# Strand pairing and side-chain fit in a minibinder for an Arcicella DUF3846 protein

The starting design is a 71-residue minibinder that sits against an exposed strand of its target, a DUF3846 domain-containing protein from Arcicella.

Starting design: RTLYSVLVRLGRWSLADADQDGDRIDVIIVRKDDPDRRRPFTLVIEDDTSARYRLNSGRYRRVRVRFRPAD

Target: MAKKIKALFIDVVKQTVTPIEIKNKFSEYYPLLECQIIEPIYLENSDVIYIDEEGLLCEQEGYFRLKGYPQVYAGHGLVIGTELNKQNEKDDGNCLSTLQDILNLIIFLRPNEVSGDDIEPFFEFIPYN

Predicted starting complex, target first:
């Protein structure tokens, strides 16, 4: 049975960060992130930010960047903590980051504030022999 | 029919292979930070500069493409 954990939701449309409670399983994260496959951004305090793994492959209404990280991230984010379960295995837990920690870290971006090289896909096909 | 090397201009994704059959190109893109992370998808060619692909969500996205001649 999944347990409820404290998390922070990064909303790139509203450009807000809000505290939420959520069950610690991926099926609860997918609707919130509006995607079907997620990936982590690892923070130095052991928290992760889950994002849409295919976010940059989609048109988006909002993006964000993290201070000190070179990447542009697309779509919403979910800040989740890490803890050890009874089997000494890593599991999702209460986030350690405070709301203010994330607000200080995040830079929200609209599509017109991001370089096309970061957000516009372009495929060039070069035939083999 | 035709095998391609693909130059991808998109964030954390890098060079992949492509295989064209008619108006469809099966593409594999790879994460720059993890070569075991692969994302296959199919482009449906619309013209020599435009295609569409389907995301895992089922949505389509239009993209710019370019075909270079063989060297």
């Amino acid at each position: 049975m999944a347990k409820k954990i404290k998390a922070l939701f990064i909303d790139v449309v509203k450009q807000t960060v809000t505290p939420i409670e959520i069950k610690n399983k991926f099926s609860e994260y997918y609707p919130l992130l509006e995607c079907q496959i997620i990936e982590p951004i690892y923070l130095e305090n052991s928290d992760v930010i889950y994002i849409d793994e295919e976010g940059l492959l989609c048109e988006q209404e909002g993006y964000f960047r993290l201070k000190g990280y070179p990447q542009v991230y697309a779509g919403h984010g979910l800040v989740i903590g890490t803890e050890l379960n009874k089997q000494n295995e890593k599991d999702d837990g209460n986030c350690l980051s405070t709301l203010q920690d994330i607000l200080n870290l995040i830079i929200f971006l609209r599509p017109n504030e991001v370089s096309g090289d970061d957000i516009e896909p372009f495929f060039e096909f070069i035939p083999y022999n | 029919r035709t095998l391609y090397s693909v130059l991808v201009r998109l964030g954390r994704w890098s060079l992949a292979d492509a295989d064209q059959d008619g108006d469809r190109i099966d593409v594999i893109i790879v994460r720059k930070d993890d070569p075991d992370r692969r994302r296959p998808f199919t482009l449906v060619i619309e013209d020599d500069t435009s295609a569409r692909y389907r995301l895992n969500s089922g949505r389509y996205r239009r993209v710019r493409v370019r075909f270079r001649p063989a060297d």

The binder's first and sixth strands form backbone hydrogen bonds along the target segment from Phe122 to Tyr128. Hydrophobic binder side chains cover target Phe123, Phe125, Pro121 and Leu57, while arginines reach target Glu39, Glu54 and Glu124. All structures here are modeled, and every effect on binding is a prediction drawn from them. Each mutant is compared with the working design, the best sequence up to that point.

## The target strand and its phenylalanines

Introducing Leu43Phe gives a large decline in predicted binding. Leu43, in the binder's fourth strand, rests against target Phe123 and Phe125, and the mutant has no reliable placement. The space beside these rings probably fits a leucine but is too tight for another ring.

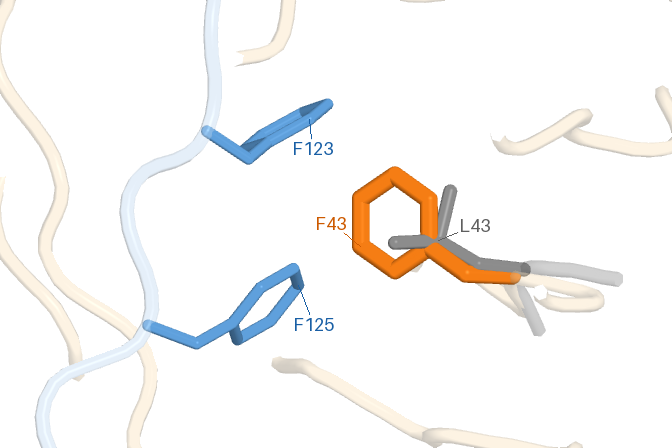
Leu43Phe overlaid on the earlier pose near Phe123 and Phe125, with the old side chain gray, the new one orange and target residues blue. Each close-up shows one of several predicted models, with close polar atoms joined by dashes; the description keeps to bonds found in a majority of the models.

With Asp17Leu and Arg68Tyr on the binder, computed affinity decreases. Asp17, in the second strand, has no stable target contact, whereas the loop residue Arg68 forms a salt bridge with target Glu124 and a backbone bond with Phe125. The mutant's position is uncertain, and this pair cannot separate the two effects.

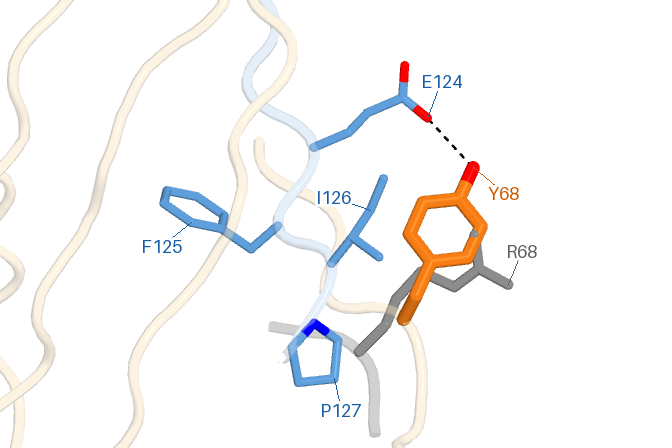
Arg68Tyr beside target Glu124, Phe125, Ile126 and Pro127.

Predicted binding after Arg64Ile is far worse than that of the working design. Arg64, in the sixth strand, lies against target Phe122 and pairs through its backbone with Phe123. No dependable complex emerges with isoleucine, which may be too short and branched to follow the ring as arginine does.

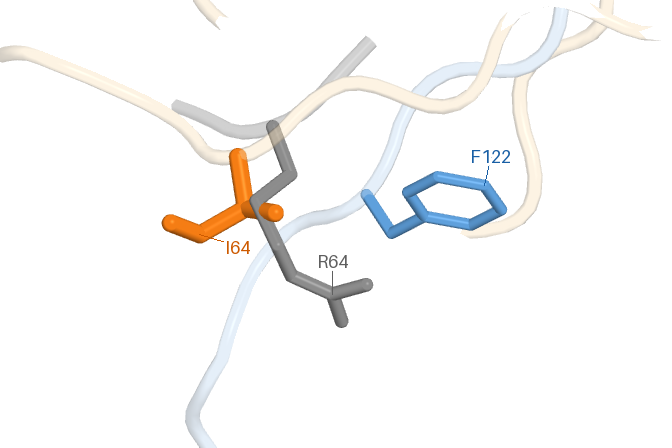
Arg64Ile overlaid on the earlier pose beside target Phe122.

Phe67Tyr seems to hurt modeled binding. Phe67, also in the sixth strand, contacts target Phe125, and the mutant cannot be placed with confidence. The added hydroxyl plausibly brings polarity to a site that prefers a nonpolar ring.

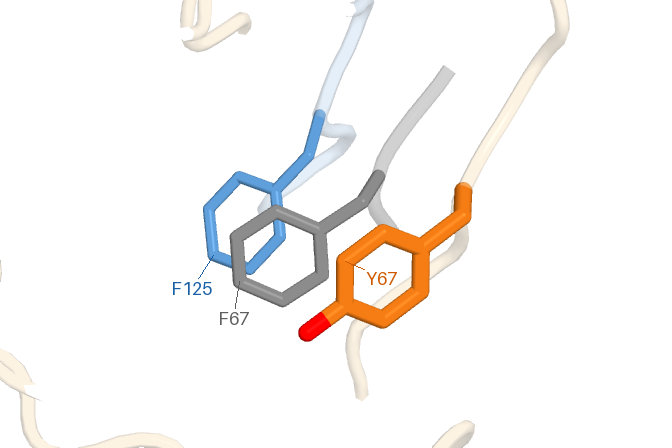
Phe67Tyr next to target Phe125.

## The acidic rim and the surface around Leu57

Combining Arg31Asn with Phe67Tyr brings a decline in expected binding. Arg31, in the third strand, forms a salt bridge with target Glu39 that neutral asparagine cannot reproduce, and the pose is again unresolved. Since Phe67Tyr is unfavorable alone, the cost of losing this charge remains unknown.

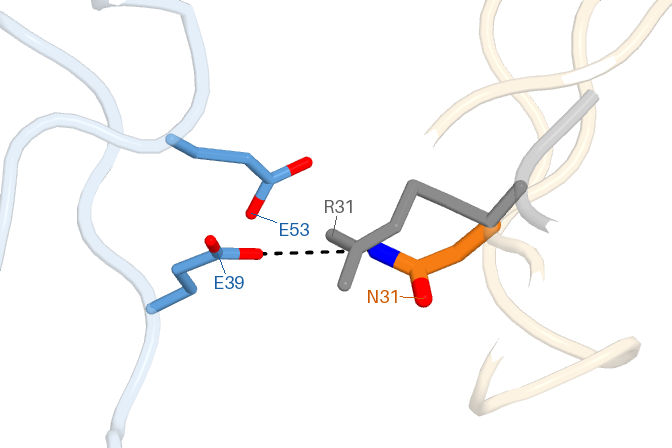
Arg31Asn with target Glu39 and Glu53.

With Tyr60Ser, predicted affinity increases, and this mutant becomes the working design. Neither residue at this sixth-strand position holds a steady contact with the target, and binder Arg39 loses its salt bridge to target Glu54. The contacts do not explain the gain, which may arise within the binder itself.

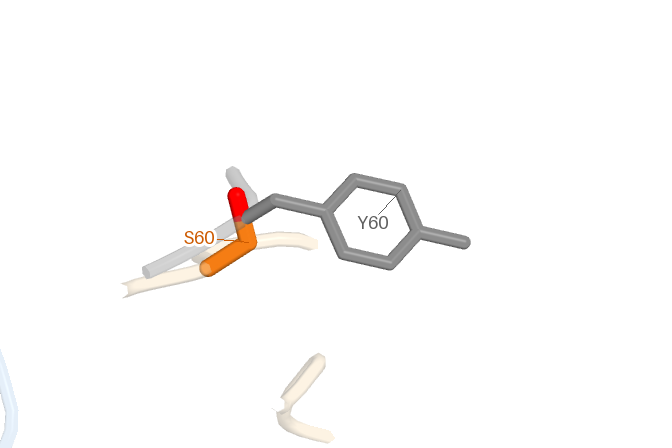
Tyr60Ser, with no target residue near enough to be drawn.

After Arg9His and Arg61Ser, computed binding is much poorer. First-strand Arg9 pairs its charge with target Asp117 and lies against Phe122. Sixth-strand Arg61 stretches across target Cys58, Glu59 and Pro121 and bonds to the Ile119 backbone. Both replacements give up reach and charge, and no trustworthy pose remains, though neither is isolated here.

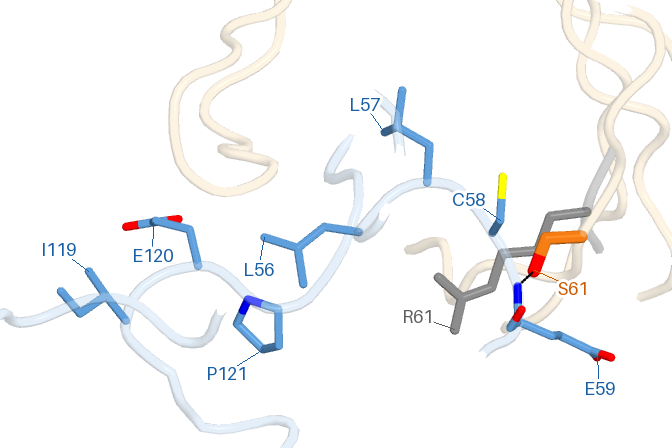
Arg61Ser near target Leu57, Cys58, Glu59, Ile119 and Pro121.

Leu55His appears to hurt predicted binding severely. Leu55, in the fifth strand, touches target Glu54 and Leu57. Histidine adds a hydrogen bond to Glu54 but loses Leu57, as does binder Trp13. The new polar bond is apparently poor compensation for leucine's hydrophobic fit.

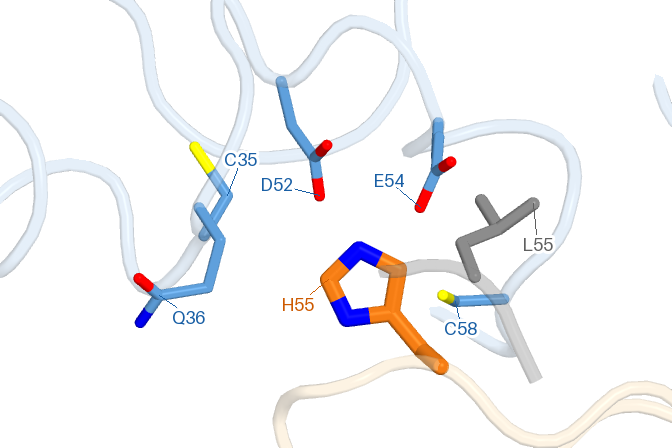
Leu55His near target Asp52, Glu54 and Cys58, with the old binder overlaid on the new pose.

Introducing Arg39Gln produces no clear shift in modeled binding, and it is not retained. Fourth-strand Arg39 now forms a salt bridge with target Glu53, whereas glutamine only grazes Glu54. This charge pair seems dispensable, perhaps because water competes for it.

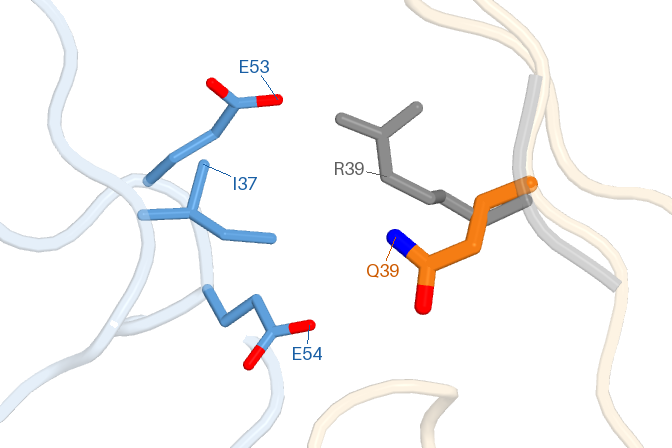
Arg39Gln with target Ile37, Glu53 and Glu54.

With Leu15Glu, expected affinity falls below that of the working design. Leu15, in the second strand, brushes target Phe123 and Phe125, while glutamate makes no lasting contact and the binder's N-terminal contacts rearrange. A negative charge is probably unwelcome so near these rings.

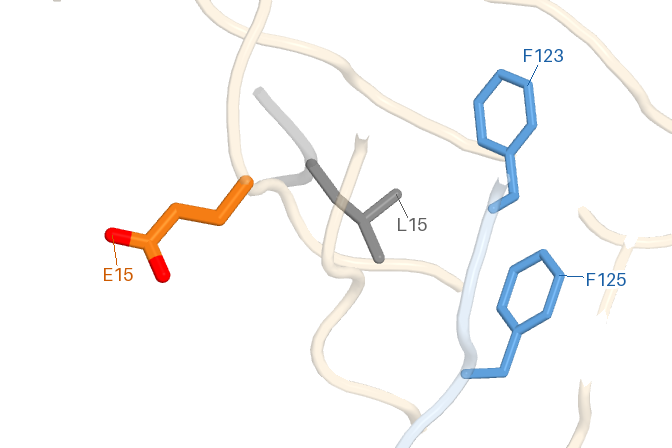
Leu15Glu near target Phe123 and Phe125.

Predicted binding after Tyr53Leu and Val63Ala is better, and both mutations are carried forward. In the fifth strand, Tyr53's hydrogen bond to the target Leu57 backbone gives way to leucine packing against Leu57 and Pro121. In the sixth, alanine keeps valine's contact with Pro121 but loses Phe123. The smaller side chains may let the surfaces settle together, although neither can be credited alone.

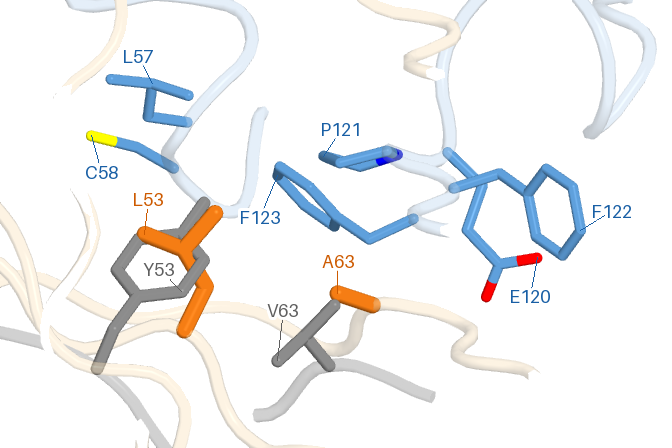
Tyr53Leu and Val63Ala facing target Leu57, Pro121 and Phe123.

Arg39Lys with Ala63Arg seems to damage computed binding badly. Arg39 had been contacting target Ile37 and Glu54, and Ala63 target Pro121, but the mutant finds no convincing orientation. Lysine preserves the charge at a position that earlier tolerated glutamine, so a bulky arginine crowding Pro121 is the likelier cause.

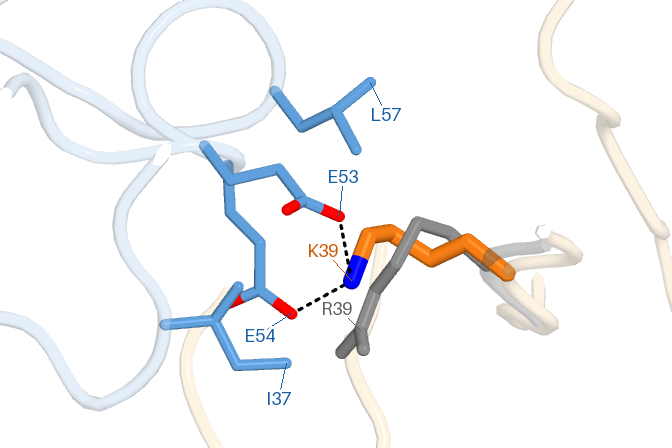
Arg39Lys with target Ile37, Glu53, Glu54 and Leu57.

Introducing Leu10Phe and Arg61Phe leads to a steep decline in predicted binding. The loop residue Leu10 and Arg61 both contact target Leu57 and Pro121, and the mutant's placement is doubtful. The rings may overcrowd this patch, and phenylalanine cannot make arginine's side-chain bond to the Ile119 backbone. Their separate contributions are unknown.

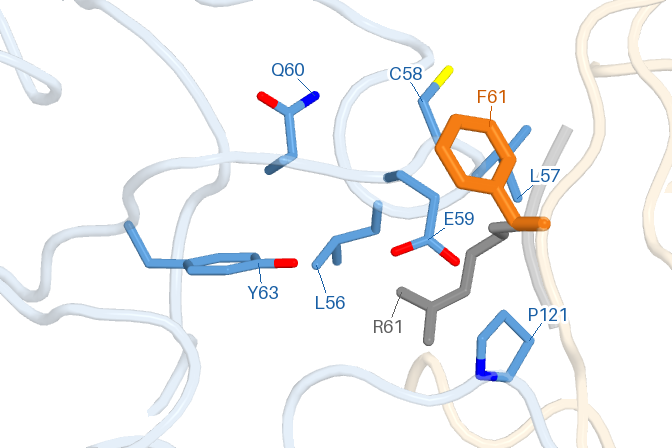
Arg61Phe overlaid on the earlier pose near target Leu57, Cys58, Glu59 and Pro121.

With Leu55Trp and Phe67Glu, modeled affinity decreases sharply. Tryptophan keeps the contacts with target Glu54 and Leu57 and adds a bond to the Leu57 backbone. Glutamate, however, leaves target Phe125 for Pro127, and the binder's N-terminal segment loses backbone bonds to Ile126 and Tyr128. Polarity at position 67 is a plausible cause, as with tyrosine, but tryptophan's bulk may contribute.

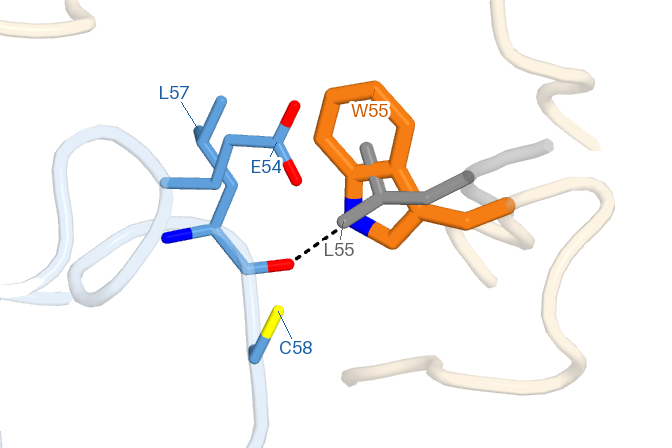
Leu55Trp beside target Glu54, Leu57 and Cys58.

## The edges of the paired strands

Expected binding after Thr2Gln and Arg62Pro is worse than that of the working design. In the binder's N-terminal loop, glutamine touches target Pro127 and replaces threonine's backbone pairing with a side-chain bond to the Tyr128 backbone. Position 62 has only slight target contact before or after, yet the pose shifts. Proline lacks a backbone amide hydrogen and may distort the sixth strand.

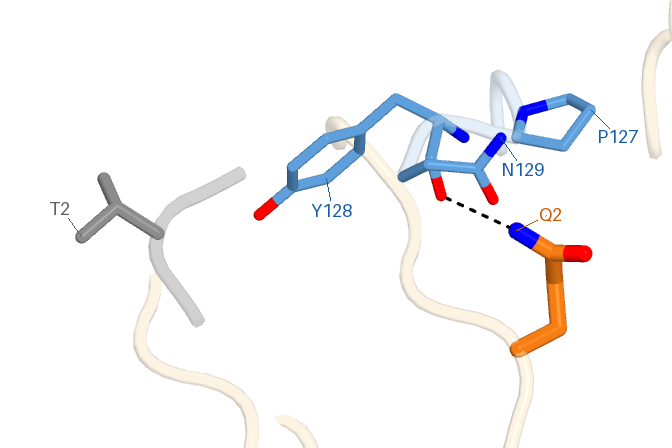
Thr2Gln near target Pro127, Tyr128 and Asn129, with the old binder overlaid on the new pose.

Leu7Ile seems neutral for predicted binding and is not kept. First-strand Leu7 touches target Phe122 and pairs with the Glu124 backbone, whereas isoleucine contacts Phe123. Binder Arg9 also loses its backbone bond to Phe122. The new hydrophobic contact may roughly offset these losses.

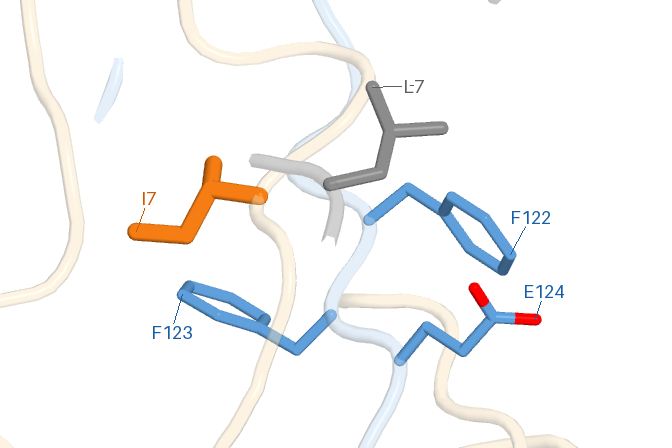
Leu7Ile alongside target Phe122, Phe123 and Glu124.

Introducing Thr2Gln with Ser5Leu improves computed binding, and both enter the working design. Gln2 keeps the backbone bond to target Tyr128 and also packs against that residue. First-strand Ser5 had bonded to the Glu124 backbone and touched Phe125, while leucine covers both Phe123 and Phe125. Binder Val8 gains a backbone bond to Phe122 as Leu7 loses its bond to Glu124. Fuller burial of the rings is a reasonable explanation, though neither mutation is tested alone.

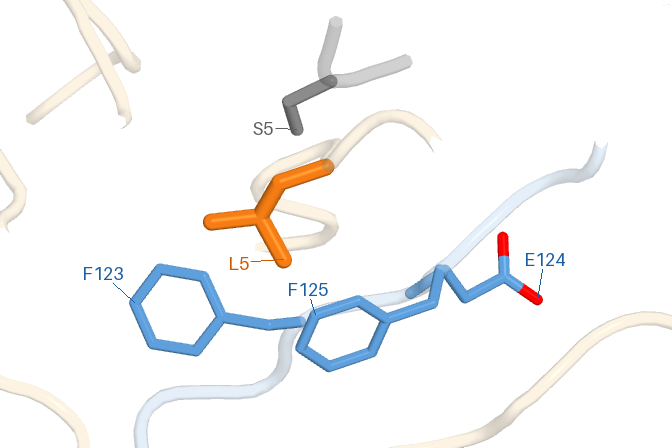
Ser5Leu facing target Phe123, Glu124 and Phe125.

With Arg9His and Arg68Tyr, predicted affinity roughly matches that of the working design, which stays unchanged. Both salt bridges, to target Asp117 and Glu124 respectively, disappear, but each new side chain hydrogen-bonds to Glu124 and their backbone pairing persists. This tolerance suggests that Arg61Ser drove the earlier loss involving Arg9His, although the surrounding sequence has since changed.

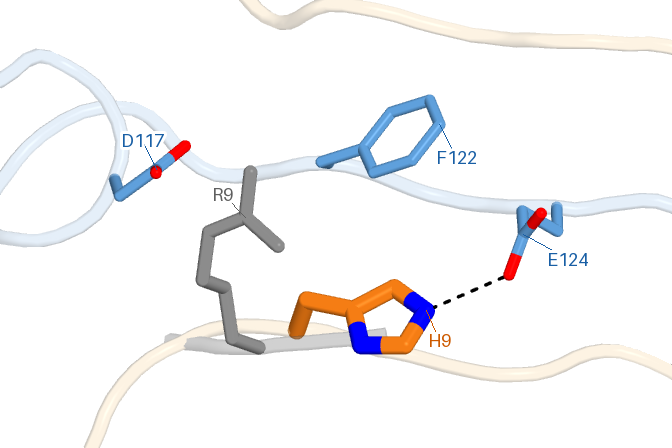
Arg9His with target Asp117, Phe122 and Glu124.

Modeled binding after Arg68Tyr alone is on par with that of the working design, and the arginine stays. Tyrosine gives up the salt bridge but still lies against target Glu124 and Ile126 and keeps the backbone bond to Phe125. Charge appears optional here, which tentatively implicates Asp17Leu in the earlier decline.

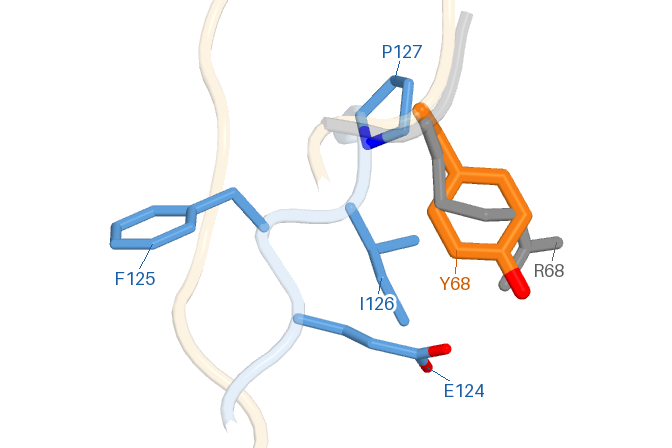
Arg68Tyr beside target Glu124, Phe125, Ile126 and Pro127.

## What the target asks of a binder

The best design overall carries Thr2Gln, Ser5Leu, Tyr53Leu, Tyr60Ser and Val63Ala. Its interface is modeled with confidence, and its predicted binding is far better than that of the starting design.

Final design: RQLYLVLVRLGRWSLADADQDGDRIDVIIVRKDDPDRRRPFTLVIEDDTSARLRLNSGRSRRARVRFRPAD

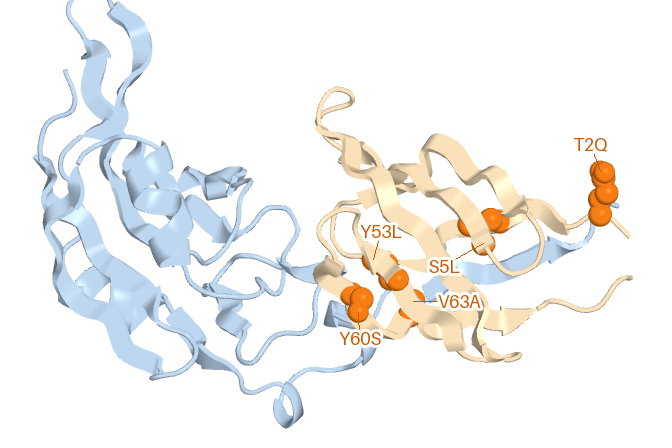
The final complex, with the target pale blue, the binder pale orange and side chains that differ from the start as orange spheres.

The predictions favor a binder that pairs its backbone with target residues 121 to 128 and covers Phe123 and Phe125 with well-fitted nonpolar side chains, here Leu5, Leu43 and Phe67. Around target Leu57 and Pro121, they favor leucines at binder positions 10, 53 and 55 and a small residue at 63, although much of this evidence comes from paired mutations. Long arginines appear to suit position 64 and probably 61, where they lie along the target surface, while the salt bridges from positions 9, 39 and 68 look replaceable. Serine is preferred to tyrosine at 60, for reasons the contacts leave open.

The models argue against extra bulk at position 43, histidine at 55, and polar or charged groups at 15 and 67 beside the target's phenylalanines. Less directly, they discourage crowding Pro121 and placing proline within the sixth strand.